# Editing a minibinder against a Sel1 repeat protein

The target is a Sel1 repeat family protein from Ramlibacter sp. WS9.

Target sequence: MFTLEGTGEIVTSIEEAAHAAWEQGELVQAFRLYRSDAARGGSSCKLNLGYFYDEGIGTRQNKRLARHWYLRAYRAGDSAAATNIAILYRERGRDRMMFKWFRKSSRMGDGDADVDVAKLYLAGCGTGKSIPMAKLHLHNAIASNHITEAGREEAEELLRRCSGAL

Starting binder sequence: MRKFKSGKEFLEYLSTPEGEKVRERYFTEEERKAYRKFKEEGMSPFPEPMLLNAYKRIRRYER

Predicted complex (target, then binder):
Amino acid sequence: MFTLEGTGEIVTSIEEAAHAAWEQGELVQAFRLYRSDAARGGSSCKLNLGYFYDEGIGTRQNKRLARHWYLRAYRAGDSAAATNIAILYRERGRDRMMFKWFRKSSRMGDGDADVDVAKLYLAGCGTGKSIPMAKLHLHNAIASNHITEAGREEAEELLRRCSGAL
Amino acid sequence: MRKFKSGKEFLEYLSTPEGEKVRERYFTEEERKAYRKFKEEGMSPFPEPMLLNAYKRIRRYER
Repeated sequence: MFTLEGTGEIVTSIEEAAHAAWEQGELVQAFRLYRSDAARGGSSCKLNLGYFYDEGIGTRQNKRLARHWYLRAYRAGDSAAATNIAILYRERGRDRMMFKWFRKSSRMGDGDADVDVAKLYLAGCGTGKSIPMAKLHLHNAIASNHITEAGREEAEELLRRCSGAL
Repeated sequence: MRKFKSGKEFLEYLSTPEGEKVRERYFTEEERKAYRKFKEEGMSPFPEPMLLNAYKRIRRYER
């Protein structure tokens, strides 16, 4: 049992401390705090540890450890982890695996991932080319509550191209 | 958008005219609501882990 009587501060989770350290520019400390809590912590802590390895924040860059922790975050229910895994496969030129993981993110409700999946269908990259499947995902993206403005605009543009409009 | 070392630097950037454009194009509605609350209340931290998640997502569009 821990108290902060006399300080006016409330003891917070290790994940909150790690985020605060990142905010202040204490990158090695942020990394160590995320690492110390990743096994016990929720999907967010696992995702962030993976990202620190991915970008070399507070640690030497390590793409294999990044994927390891992203996989654990994904298994704990984090859709952003699926997108990050897809990007790791994109970086390695593994088109089929990239497509698989963007599709997983899309199924978990990420509208920006719907745009990524549609683009892969249009190009036949990692999957067979399919304008009908691309259109389906573009419509889902445009209707999504979980998409950036940039993603929605791109989805609208791509859909116009698919519909034969000049 | 350049790489940032820390959330403090990212928040400072987000308050610039260039950062406003980034927020308009890349923030979710939830993130825009959180940013408005942060600006209205001044010194409150952005809801954890939302700021870091936003940064990571925006970086992926530039990779």

All structures and effects on binding described here are computed predictions that have not been tested by experiment.

## 1. P45K/L52F

In the starting binder, the first template, loop residue P45 grazes target E23, while L52 in helix 4 rests against target W22, Y34 and N48. The edits are predicted to strengthen binding, and the variant becomes the template.

Binder F52 keeps W22 and N48 and trades Y34 for target Y51 and F52. K45 finds no stable partner, so a ring settling among aromatic neighbors is the likelier explanation, although neither edit is tested alone.

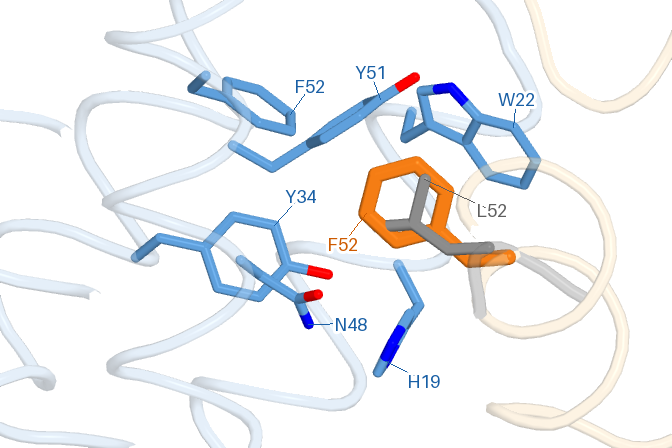
L52F near target W22, Y34, Y51 and F52, with the old side chain gray, the new one orange and target residues blue. Only one of the repeated predictions is pictured each time, with dashes for its possible hydrogen bonds; some don't hold up in repeat predictions, and the text doesn't count them.

## 2. Y26I/R63K

Binder Y26 in helix 2 lies against target A150. The terminal R63 forms salt bridges with target D54, E55 and E91 and touches I87. Predicted affinity decreases, and the template stays.

I26 only brushes target T148, and the new lysine retains just a backbone hydrogen bond to target R90. Binder R25 also loses its salt bridge to target E153. Either site could account for the decline.

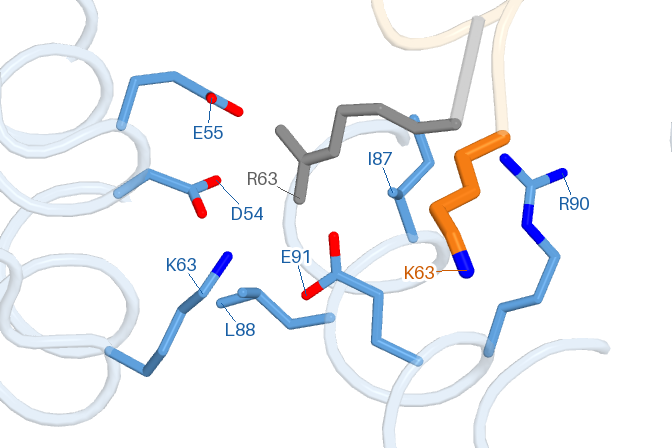
R63K beside target D54, E55, R90 and E91.

## 3. E48P/P49K

Both helix 4 residues touch target H19, and binder E48 sits near the similarly charged target E23. The variant is predicted to bind better and becomes the template.

P48 packs against target H19 and E23, while K49 keeps H19 and pairs with target E15. Removing a negative charge and adding a positive one plausibly suits this acidic patch, though their contributions are not separated.

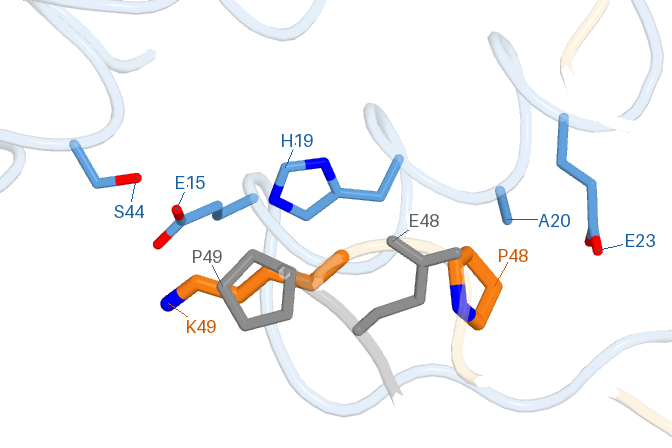
E48P/P49K facing target E15, H19 and E23.

## 4. K49L/Y55F

In helix 4, K49 pairs with target E15 and Y55 leans on target W22. The modelled interaction gets much weaker, so both edits are dropped.

Leucine cannot form the salt bridge, while F55 keeps W22 and adds target Y51. Farther away, binder K3 loses its contacts with target E55. The combined polar losses may matter, but neither edit can be singled out.

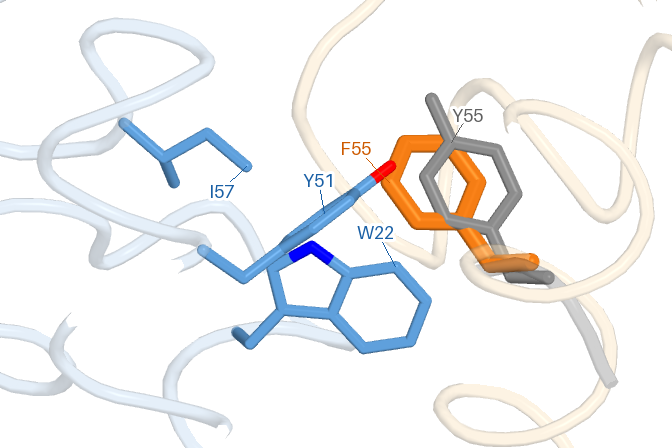
Y55F among target W22, Y51 and I57.

## 5. F52R/R59V

Binder F52 sits among target W22, N48, Y51 and F52, and R59, also in helix 4, pairs with target E55. These edits are predicted to diminish binding sharply, leaving the template unchanged.

R52 still touches the aromatic residues and hydrogen-bonds to N48, but V59 loses the salt bridge. Burying a charge in a largely nonpolar site may compound that loss.

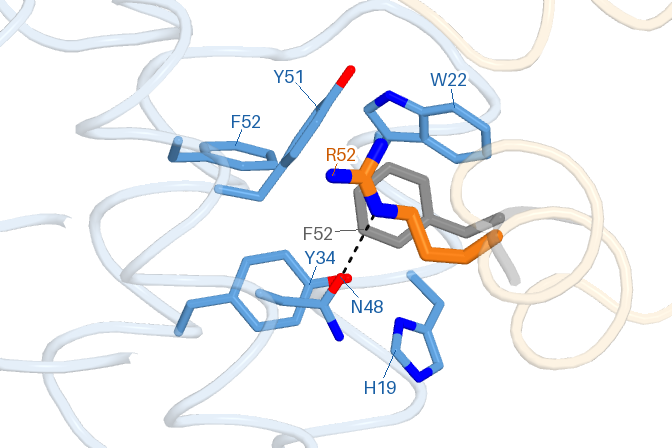
F52R among target W22, N48, Y51 and F52.

## 6. K8N/F52Y

K8 in helix 1 touches target E23 and shares a backbone hydrogen bond with it, while binder F52 occupies the aromatic site. Predicted affinity decreases greatly, and the template is retained.

N8 preserves the E23 contacts and adds a hydrogen bond, whereas Y52 loses target Y51. The site may accommodate a hydroxyl poorly, although removing lysine's charge near E23 could also contribute.

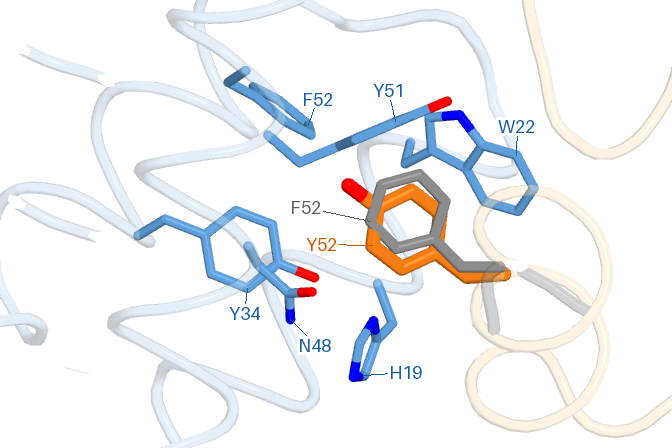
F52Y with target W22, N48, Y51 and F52.

## 7. T28Y

Binder loop residue T28 has no lasting contact with the target. The edit is predicted to boost binding and joins the template.

Y28 hydrogen-bonds to target H146 and lies along H146, I147 and T148. The longer side chain apparently reaches a loop that threonine leaves unused, outweighing a lost salt bridge between binder K45 and target E9.

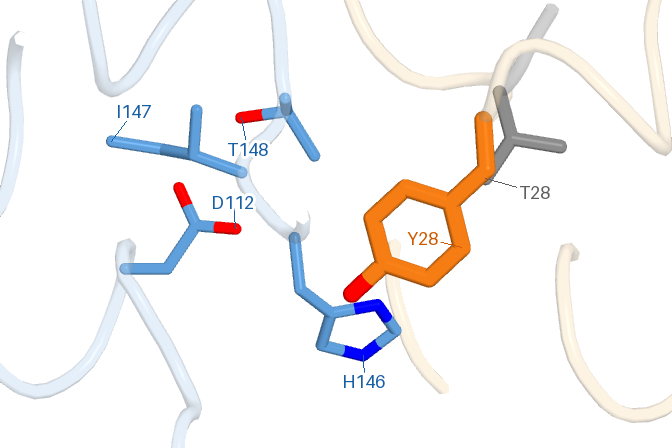
T28Y beside target H146, I147 and T148.

## 8. R25W

R25 in helix 2 makes backbone hydrogen bonds with target E149 and A150 and a salt bridge with E153. The variant is predicted to bind far worse and is set aside.

The binder shifts, and W25 keeps only the packing against A150. A bulky neutral ring cannot pair with E153 and probably displaces the backbone from its partners.

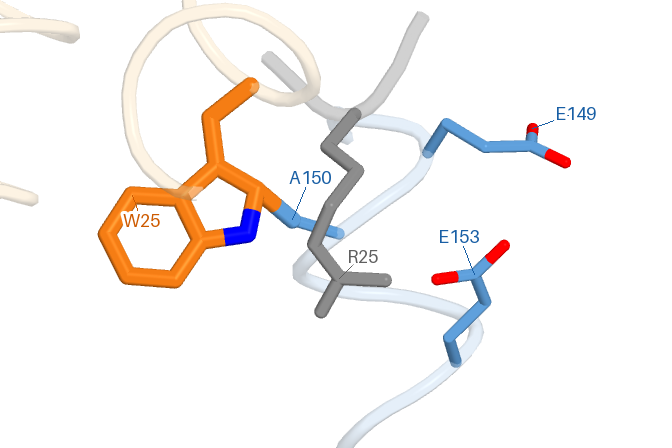
R25W next to target E149, A150 and E153.

## 9. S6H/R63H

Loop residue S6 skims target W22 through G25, while R63 engages target D54, E55 and E91. The modelled interaction gets weaker, and the template stands.

H6 gains a hydrogen bond to the backbone of target E23 and packs against Q24 and G25. H63, however, loses all the salt bridges, suggesting that a short, mostly neutral side chain serves this acidic cluster poorly.

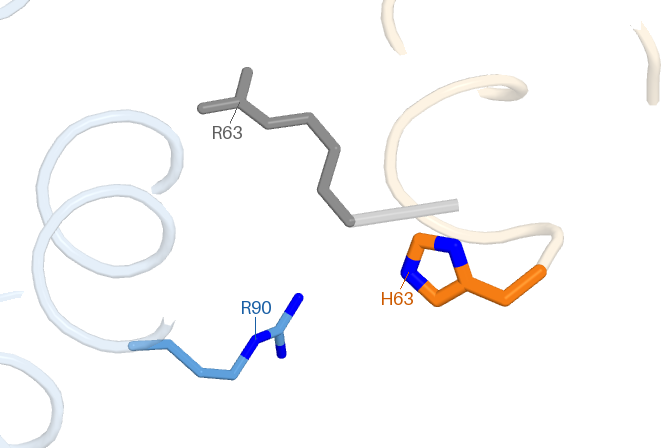
R63H near target R90, with the old binder laid onto the new pose.

## 10. R57T/R60H

Within helix 4, R57 lightly touches target T148, and R60 lies across target T83 and I87. The pair is predicted to weaken binding substantially and is not kept.

T57 remains marginal, and H60 touches I87 alone. Reduced reach at position 60, or less positive charge facing an acidic surface, could be responsible.

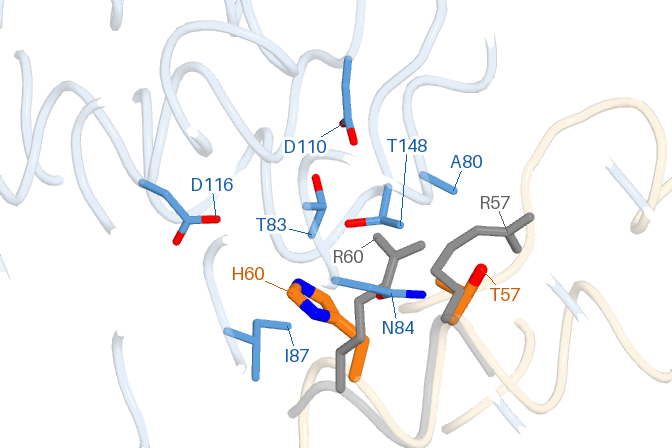
R57T/R60H with target T83, I87, D110 and T148.

## 11. K49R/Y61L

Binder K49 contacts target E15 and H19, and Y61, late in helix 4, grazes target D112 and T148. Predicted affinity is essentially unchanged, and the template remains.

R49 keeps H19 without the E15 salt bridge, while L61 packs against D112. Either the changes offset each other or that bridge contributes little by itself.

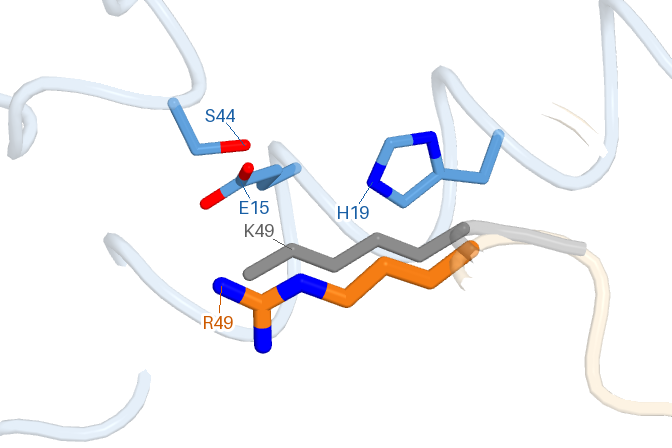
K49R near target E15, H19 and S44.

## 12. Y28T/P48V

Binder Y28 covers target H146 through T148, and P48 meets target H19 and E23. The variant is predicted to bind worse and is discarded.

V48 keeps both partners and adds target W22, but T28 leaves the target loop unengaged. Reversing the edit from variant 7 is the likely cost, with valine's own effect unresolved.

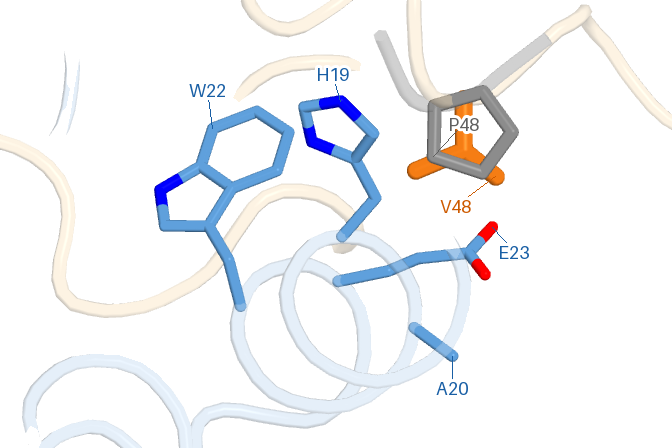
P48V against target H19, W22 and E23.

## 13. K5M/F10I

Loop residue K5 brushes target G25 and L27, and binder F10 just reaches target W22. These edits are predicted to diminish binding, so the template holds.

The M5 backbone hydrogen-bonds to W22, and I10 packs against it. Meanwhile, binder K3 loses its salt bridge to target E55, and binder G7 its backbone bond to target E23. Those losses may outweigh the local gains.

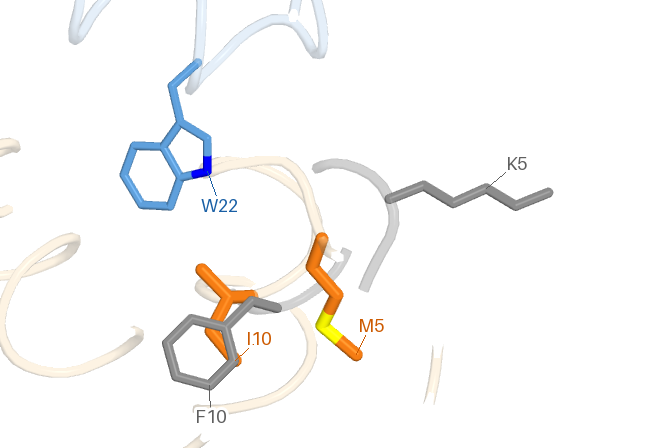
K5M/F10I around target W22.

## 14. R60P

Binder R60 extends from helix 4 onto target T83 and I87. Predicted affinity decreases steeply, and the edit is dropped.

P60 retains only I87, and binder R63 loses contact with target I87 and R90. Proline lacks both arginine's reach and a backbone amide hydrogen, so it probably also distorts the end of the helix.

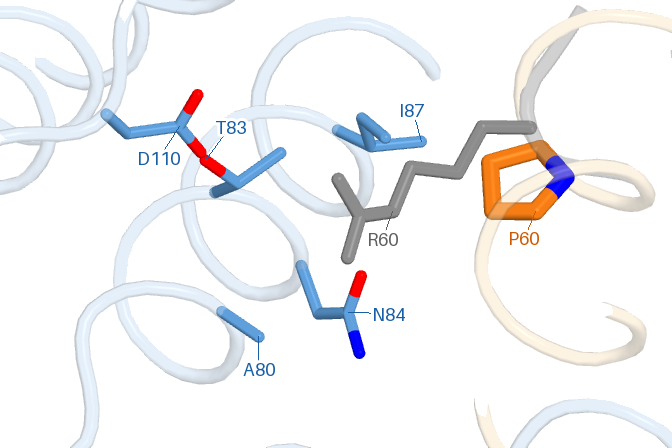
R60P near target T83, N84 and I87.

## 15. K5L/N53M

Binder K5 skirts target G25 and L27, while N53 in helix 4 has no consistent partner. With these edits the modelled interaction gets weaker, and neither is carried forward.

The L5 backbone bonds to target W22 and binder F4 gains packing, but M53 stays unengaged. Binder K3, P48 and R63 lose contacts with target E55, E23 and I87, respectively, which may explain the net cost.

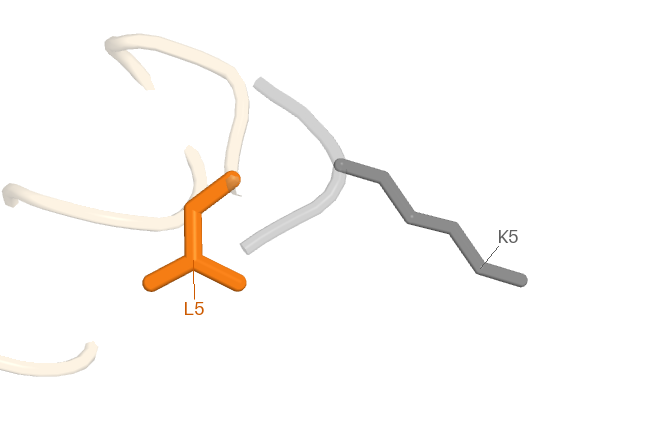
K5L, with no target residue close enough to be drawn.

## 16. K5H

Binder K5, at the fringe of target G25 and L27, now changes alone. The variant is predicted to bind about as well as the template, which stays.

H5 makes the same glancing contacts, and binder R60 gains a salt bridge with target D110. Lysine itself appears dispensable at position 5.

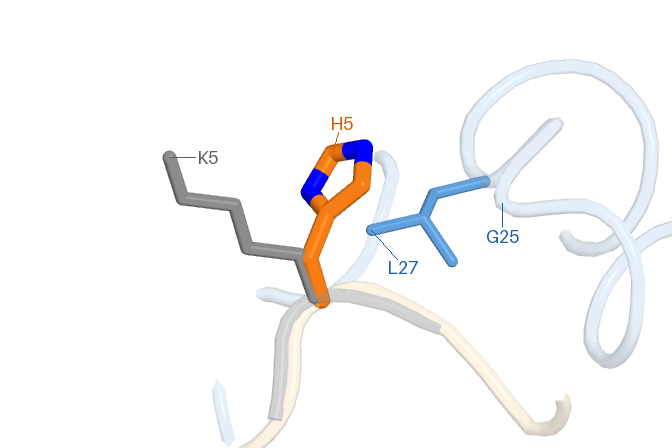
K5H beside target G25 and L27.

## 17. G7L/P48A

G7 in helix 1 forms backbone hydrogen bonds with target W22 and E23, and binder P48 rests on target H19 and E23. Binding is predicted to weaken greatly, so the template is kept.

L7 packs against W22 and E23 but loses the E23 hydrogen bond. A48 also loses E23, and binder L51 separates from W22. A side chain at position 7 may obstruct the close approach of the backbones, though P48A could share the cost.

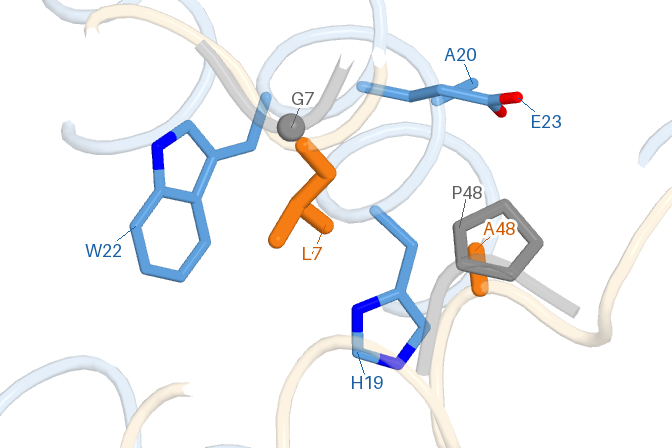
G7L/P48A around target H19, W22 and E23.

## 18. Y26R/R60W

Binder Y26 touches target A150, and R60 touches target T83 and I87. The variant is predicted to bind much worse and is not adopted.

No reliable bound arrangement emerges, so contacts cannot explain the result.

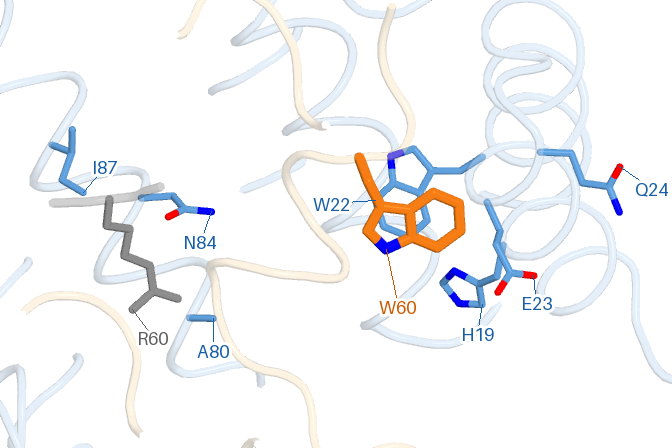
R60W near target A80, N84 and I87, with the variant laid onto the earlier design's pose.

## 19. G7F/R63K

Binder G7 bonds to the backbone of target W22 and E23, while R63 spans target D54, E55 and E91. The modelled interaction gets far weaker, and the template is unchanged.

F7 touches W22 and E23 but forms neither hydrogen bond, and the new lysine pairs only with E55. Binder K49 also loses target E15 and H19. Crowding at position 7 and the loss of arginine's broad charged group probably both contribute.

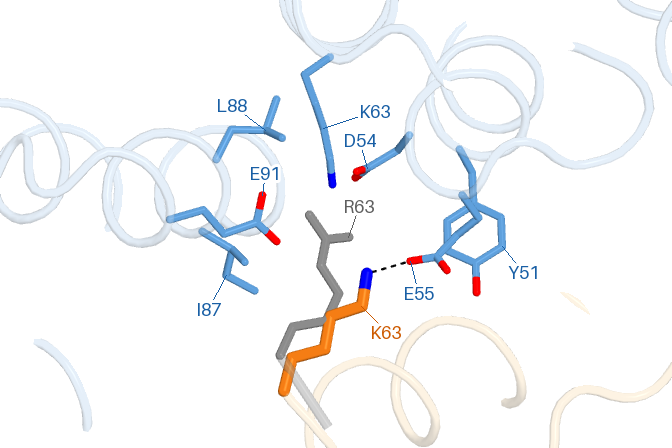
R63K among target D54, E55, K63 and E91.

## The final design and what the target favors

The best design is variant 7, which carries T28Y/P45K/E48P/P49K/L52F and is predicted to bind far better than the starting binder, with a confidently modelled interface.

Final binder sequence: MRKFKSGKEFLEYLSTPEGEKVRERYFYEEERKAYRKFKEEGMSKFPPKMLFNAYKRIRRYER

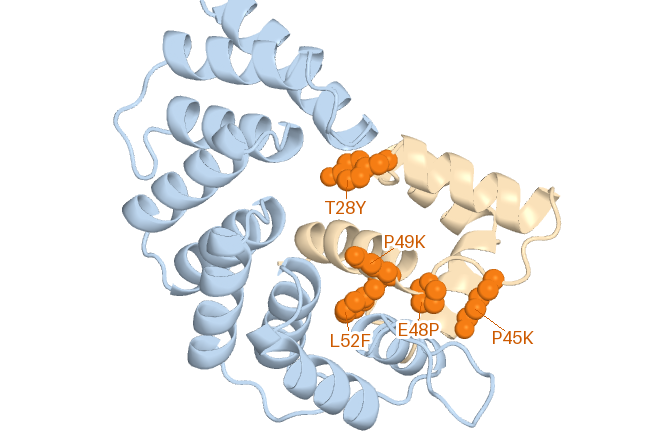
The final complex, with the target pale blue, the binder pale orange and side chains that differ from the start as orange spheres.

The predictions favor two aromatic anchors on the binder: phenylalanine at 52, among target W22, Y51 and F52, and tyrosine at 28, along target H146 through T148. Only the tyrosine's benefit is isolated by a single edit.

They also favor positive charge facing the target's acidic patches, particularly binder R25 against target E153 and binder R63 against target D54, E55 and E91. Binder R60 supplies reach across target T83 and I87. Near target E15 and E23, neutral P48 and positive K49 are favored together, while glycine at binder position 7 appears to let the backbones meet.

The modelled results argue against bulk at binder position 7, charged or hydroxyl-bearing replacements at 52, and substitution of the arginines at 25, 60 and 63, although much of this evidence comes from paired edits. Extra packing is seldom predicted to help when established hydrogen bonds and salt bridges are lost along with it.